# A minibinder against a bacterial DUF1937 protein

The target is a bacterial DUF1937 domain-containing protein, or possibly one domain of it.

Target sequence: MESITLGGVTVVMANRTYVYVAGPYMGQKRLHDFRDYEEIDRNISRAREAAAFLANSNVPYFCPHLNSAHFEVITPNVKPEYWYQMDIELLKPASAILLLGGWEDSKGTLKEIEVARELHIPVFYPEERDELVEWWKEGFF

Starting binder, 92 residues: SRVAKMRLASFLQRRANAVTIFSAIQTALDINVKRDPGNKELAAYVEKYKKLLEKVKKTKNAAQLWAARRELVAHLRVLAPKFFGIPNLGAQ

The predicted pose of the binder on its target:
Amino acid sequence: MESITLGGVTVVMANRTYVYVAGPYMGQKRLHDFRDYEEIDRNISRAREAAAFLANSNVPYFCPHLNSAHFEVITPNVKPEYWYQMDIELLKPASAILLLGGWEDSKGTLKEIEVARELHIPVFYPEERDELVEWWKEGFF
Amino acid sequence: SRVAKMRLASFLQRRANAVTIFSAIQTALDINVKRDPGNKELAAYVEKYKKLLEKVKKTKNAAQLWAARRELVAHLRVLAPKFFGIPNLGAQ
């Protein structure tokens, strides 16, 4: 529990945890050719760039795309609902969500945004990532 | 559009959250002014804080919210060390 005390009066603020990075992973249509894996890799690369931005700013993050990058090839019997449920549990404690480009067309990301709204977790759009870092460093949550 | 509605809802939620936390700070500041009525300088700094918070409440979009928020935080970063000895409030 984070707090400040002003002349003996304490104001309690939310603890900082981490920023959840959310965006598309699979393409619009799952195909069994080489180009589908190139699209997945491009989405992972976009997530990695955002995660690196946060890390370079000393902002802790969780990024599902880096946690399970390319795991669809090595966990073929794991259903998408497993990943979604795990990711939602890791979203719940997050201080904020940072969206990646393409979020508008990602059903999984749209569900994460709705969960964030219900839990009052602030949503930062891709163009707002500098403001997110500023907000994080201020600590007024 | 759907995206526009989502962006508006996000702005309103972030504005409301900012108002909540900075109003709690305003309450703490008001208590200190009441406890030290001879401290006219503190009272003036707290009045400016209140004006800056009203500016936050009146913002209409994310860009306005960020600008107003920055101004309020900058003022608080001067106020807090000056009257309460708290360096780096909201820093890092």

All structures here are modelled, and each effect on binding is a computational judgement of the predicted interface, not a measurement.

The binder's first helix starts beside target Trp103 and Tyr125, passes Phe124, and continues over a hydrophobic patch of target Ile4, Leu6, Val9, Val11 and Phe140. Its third helix faces target Glu131, Glu134, Trp135 and Glu138. Each candidate alters the best design so far and is compared with it.

## The first helix and the tail

M6L + F22N + A28G + I86T gives a poorer predicted binder. Binder Met6 lay against target Trp103, Leu110 and Ile113, Phe22 against target Phe140, and Ala28 against target Leu6 and Val9. Their replacements only graze the target, and Thr86 loses its predecessor's faint contact. Reduced hydrophobic burial is a plausible cause, though no single change can be blamed.

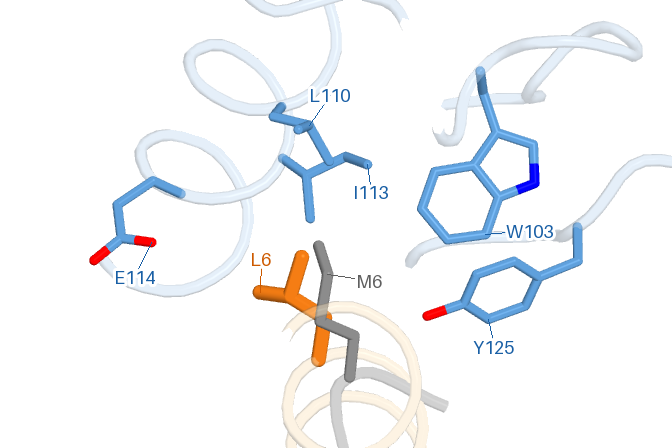
M6L near target Trp103, Leu110 and Ile113, with the old side chain gray, the new one orange and target residues blue. Each close-up shows one of several predicted models, with close polar atoms joined by dashes; some don't hold up in repeat predictions, and the text doesn't count them.

Q92M leaves predicted binding about the same and is not kept. The binder's terminal glutamine brushed target Lys137, and methionine brushes target Arg16, too lightly, it seems, to matter.

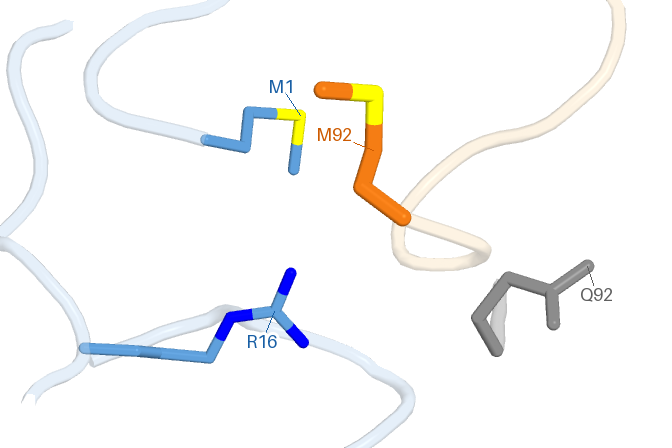
Q92M near target Met1 and Arg16, with the old binder laid onto the new pose.

## The ends of the first helix

With R7F + R35K + R77Y + F84Y, the binder is far less likely to bind, by the model, which cannot place it reliably. Binder Arg7 had a salt bridge to target Glu127 that phenylalanine cannot make. Binder Arg35 and Phe84 both met the target around Gly7, while Arg77 skimmed target Glu138. The damage cannot be divided among the changes.

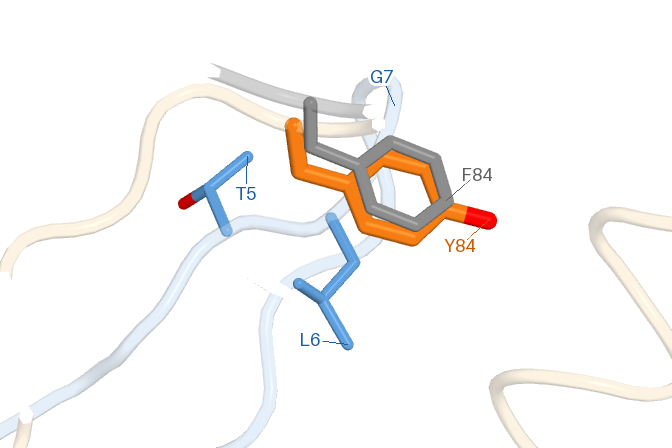
F84Y near target Leu6 and Gly7, with the variant laid onto the earlier pose.

R35Y alone makes a far poorer predicted binder. Arginine hydrogen-bonded to the backbone of target Gly7, whereas tyrosine finds no lasting contact. Binder Ile25 also leaves target Ile4, despite some gains elsewhere. Arginine's long, flexible hydrogen-bond donor probably secures this end of the helix.

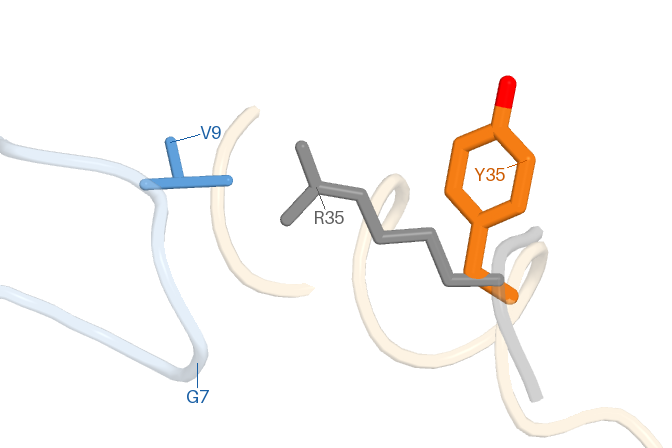
R35Y near target Gly7 and Val9.

## The third helix and the Tyr125 region

W66A yields a better predicted binder and becomes the best design so far. Tryptophan rested against target Phe124, Glu131 and Trp135, and alanine reaches only Glu131. However, binder Arg69 now lies against target Trp135, Arg14 gains a salt bridge to target Glu131, and Asn17 bonds to the backbone of target His120. The bulky ring may have kept its neighbours from settling onto the target.

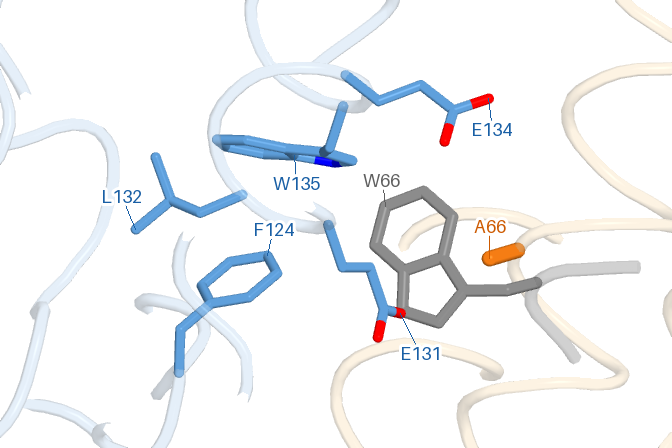
W66A near target Phe124, Glu131 and Trp135.

V3E + R7H + S10Q + R70Y is far less likely to bind, by the model, and has no trustworthy placement. It gives up the arginines that paired with target Glu127 and Glu134, puts an acid where valine met target Trp103, and enlarges the serine beside target Val123. Lost charge pairing may contribute, but is not isolated.

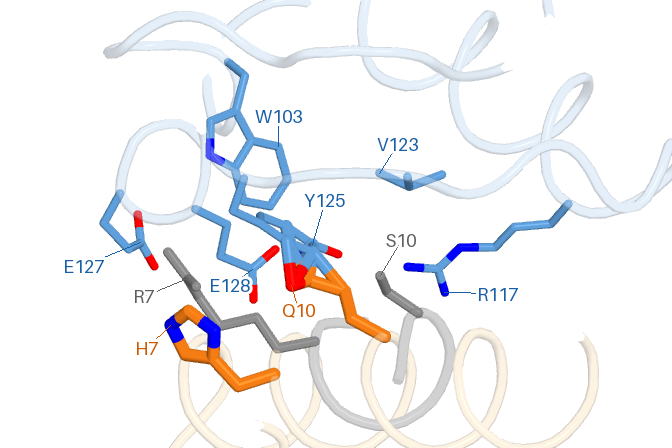
S10Q and R7H near target Val123, Tyr125 and Glu127.

R7A + R35H + V73I + R77Y also produces a far poorer predicted binder with no settled position. The replaced arginines held target Glu127 and the backbones of target Gly7 and Glu138. Isoleucine also adds bulk where valine met target Phe140, so several explanations remain open.

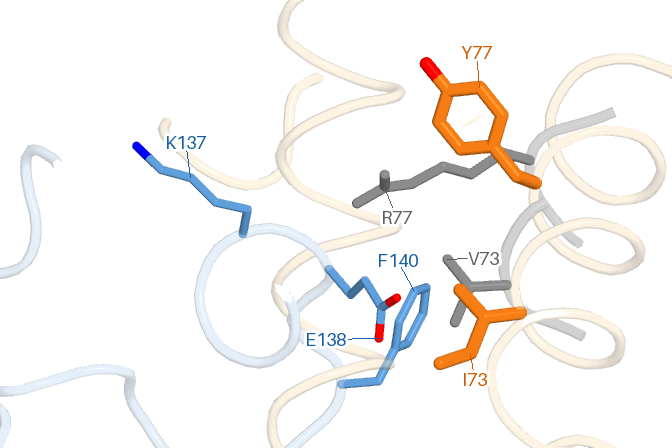
V73I and R77Y near target Glu138 and Phe140, with the variant laid onto the earlier pose.

S10D makes the binder less likely to bind, by the model. Serine hydrogen-bonded to the backbone of target Val123. Aspartate trades that bond for a salt bridge to target Arg117 and a hydrogen bond to Tyr125. These contacts look favorable and do not explain the decline.

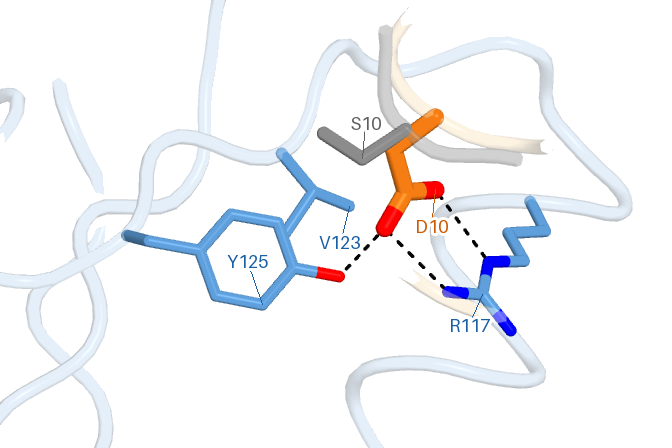
S10D near target Arg117, Val123 and Tyr125.

## Around Glu128 and His120

For A62S, predicted binding is essentially unchanged, and the change is set aside. Alanine only skirted target Glu128 and Glu131, while serine's hydroxyl bonds to Glu128. Meanwhile, binder Ser10 shifts its hydrogen bond from target Val123 to Tyr125.

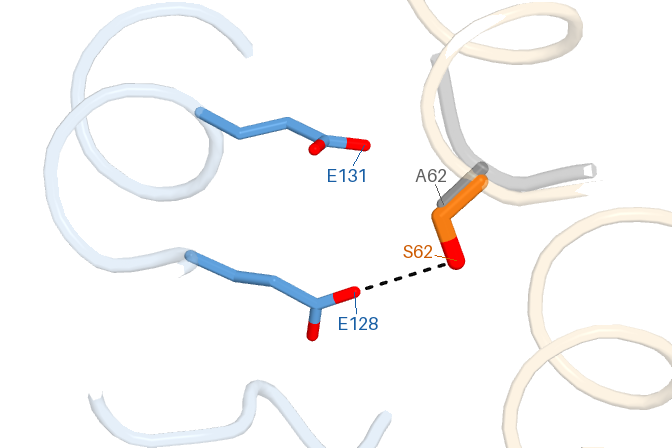
A62S near target Glu128 and Glu131.

Q13E + A24Y + A62S + A66M is a poorer predicted binder. Binder Glu13 preserves glutamine's bond to target His120, Tyr24 still just grazes target Val11, and Ser62 again bonds to target Glu128. Methionine extends to target Glu134, but the contacts of binder Asn17 with target His120 and Arg69 with target Trp135 vanish. Both arrived with W66A, which suggests that renewed bulk at position 66 is unwelcome, without proving it.

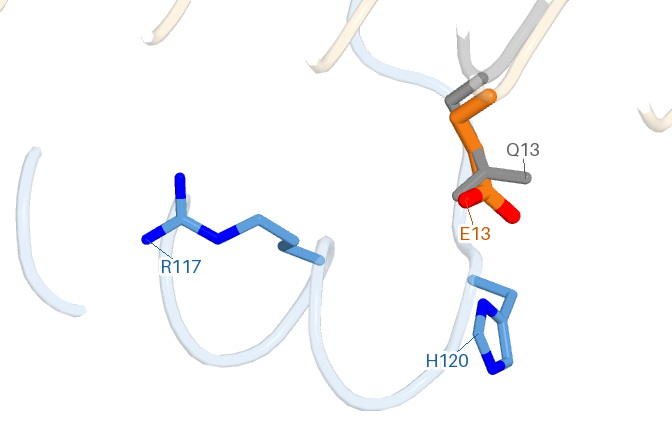
Q13E near target Arg117 and His120.

## The tail and the length of the first helix

Q92H makes no appreciable difference to predicted binding and is not carried forward. Glutamine now lay against target Arg16. Histidine hydrogen-bonds to it and also reaches target Trp136 and Lys137, but extra contact at a presumably mobile chain end seems worth little.

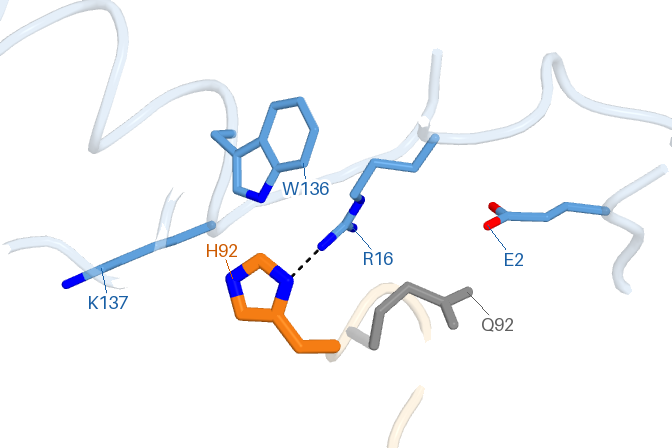
Q92H near target Arg16, Trp136 and Lys137.

The model finds R14H + A24I + I31P + F84Y far less likely to bind. Binder His14 lacks arginine's salt bridges to target Glu128 and Glu131, and binder Gln13 and Asn17 release target His120. Ile24 gains contact with target Val11, and Tyr84 sits much as phenylalanine did. Pro31 loses isoleucine's hold on target Val9 and is a natural suspect, since proline disrupts helices, but it is not tested alone.

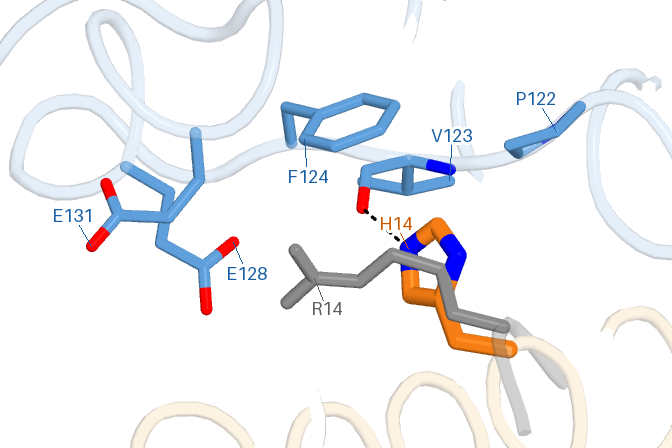
R14H near target Phe124, Glu128 and Glu131.

R35Y + F84L + L89F + A91Q gives a far poorer predicted binder whose position is uncertain. R35Y was already very costly alone and may be enough to explain this. The effects of reshaping binder Phe84 by target Leu6, Leu89 by target Ile4 and Phe140, and Ala91 by target Arg16 cannot be separated.

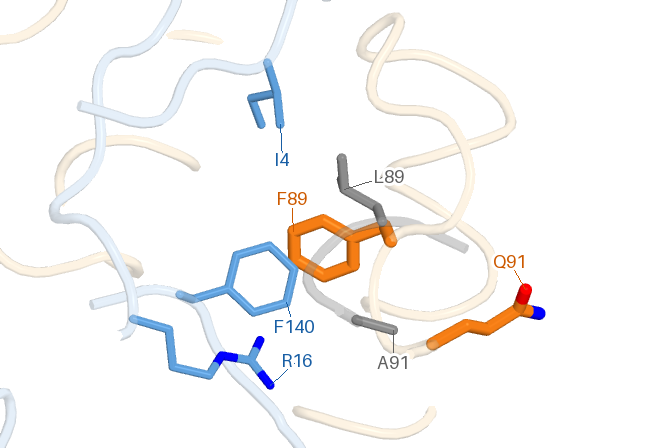
L89F and A91Q near target Ile4, Arg16 and Phe140, with the variant laid onto the earlier pose.

## From Trp103 to Glu128

M6Q + R7L + A24L + Q92L is far less likely to bind, by the model, and no dependable complex emerges. Polar glutamine replaces the methionine beside target Trp103 and Ile113, and leucine at position 7 cannot pair with target Glu127. These seem likelier causes than the changes at the more peripheral positions 24 and 92.

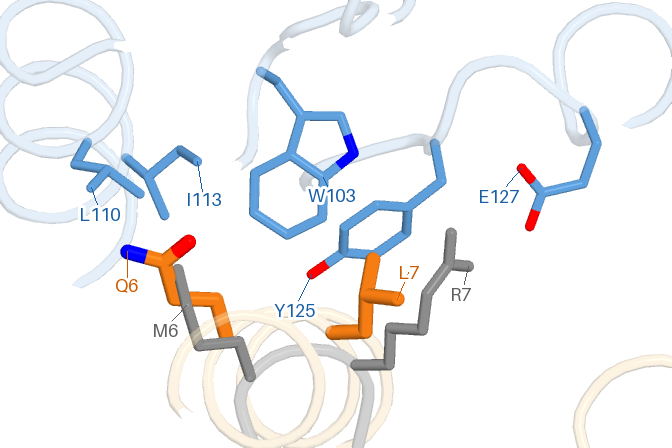
M6Q and R7L near target Trp103, Ile113 and Glu127, with the variant laid onto the earlier pose.

After R14N, predicted binding holds about level, so arginine stays. Asparagine keeps the contact with target Pro122 and the bond to the Val123 backbone, but loses target Phe124 and the salt bridges to Glu128 and Glu131. Those bridges appear dispensable, so their loss is unlikely to explain the earlier R14H candidate by itself.

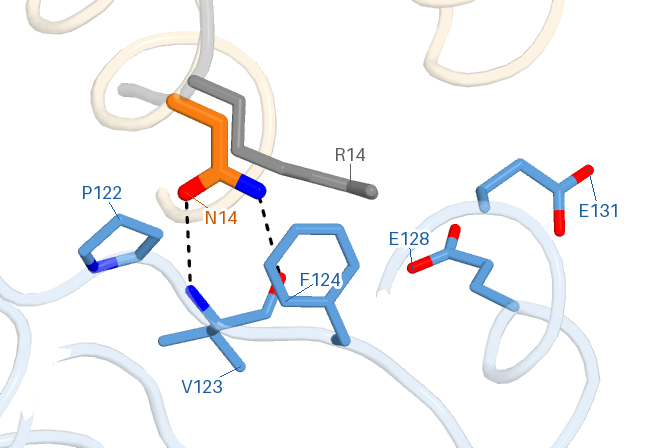
R14N near target Pro122, Val123 and Glu128.

R7K + S10D + N17Q + A62S is a better predicted binder and becomes the best design so far. Binder Lys7 preserves the salt bridge to target Glu127, and Gln17 the bond to the backbone of target His120. Binder Asp10 pairs with target Arg117, and Ser62 bonds to target Glu128. Some contacts go, including binder Met6 with target Leu110 and Arg14 with target Glu131. Since S10D alone was unfavorable and A62S neutral, the gain may come from the other changes or from the combination.

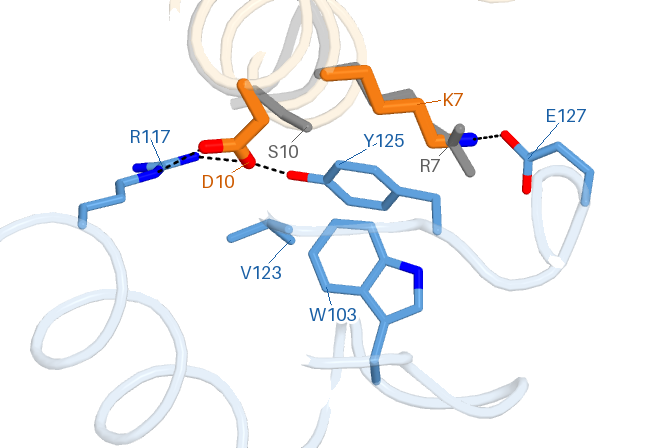
S10D and R7K near target Arg117, Tyr125 and Glu127.

## The whole interface

The best design overall carries R7K + S10D + N17Q + A62S + W66A. It is a far better predicted binder than the start, with a confidently modelled interface.

Final sequence: SRVAKMKLADFLQRRAQAVTIFSAIQTALDINVKRDPGNKELAAYVEKYKKLLEKVKKTKNSAQLAAARRELVAHLRVLAPKFFGIPNLGAQ

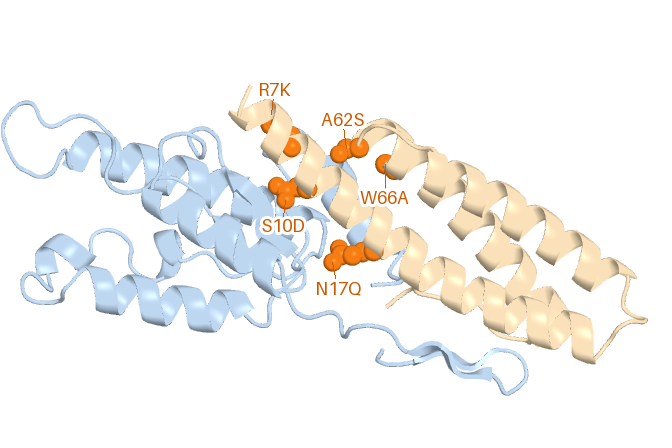
The final complex, with the target pale blue, the binder pale orange and side chains that differ from the start as orange spheres.

The predictions favor arginine at binder position 35, reaching the backbone of target Gly7, and a small residue at 66, beside target Glu131. Single changes support both. They also favor a positive charge at position 7 for target Glu127, where lysine serves and every candidate with an uncharged replacement fares far worse, though always with other changes present.

The modelled hydrophobic contact comes from binder Met6 against target Trp103 and Ile113, and from binder positions 21, 22, 25, 28, 29, 31, 73, 76, 84 and 89 over the patch around target Leu6, Val9 and Phe140. Binder Arg69 and Arg70 complement target Glu138 and Glu134. Aspartate at position 10 is favored only in combination, while positions 14, 62 and 92 tolerate some variation.

The predictions argue against tyrosine at 35, bulk at 66 and, less directly, thinning the hydrophobic face or putting proline in the first helix. An added hydrogen bond or salt bridge does not by itself promise a better predicted binder.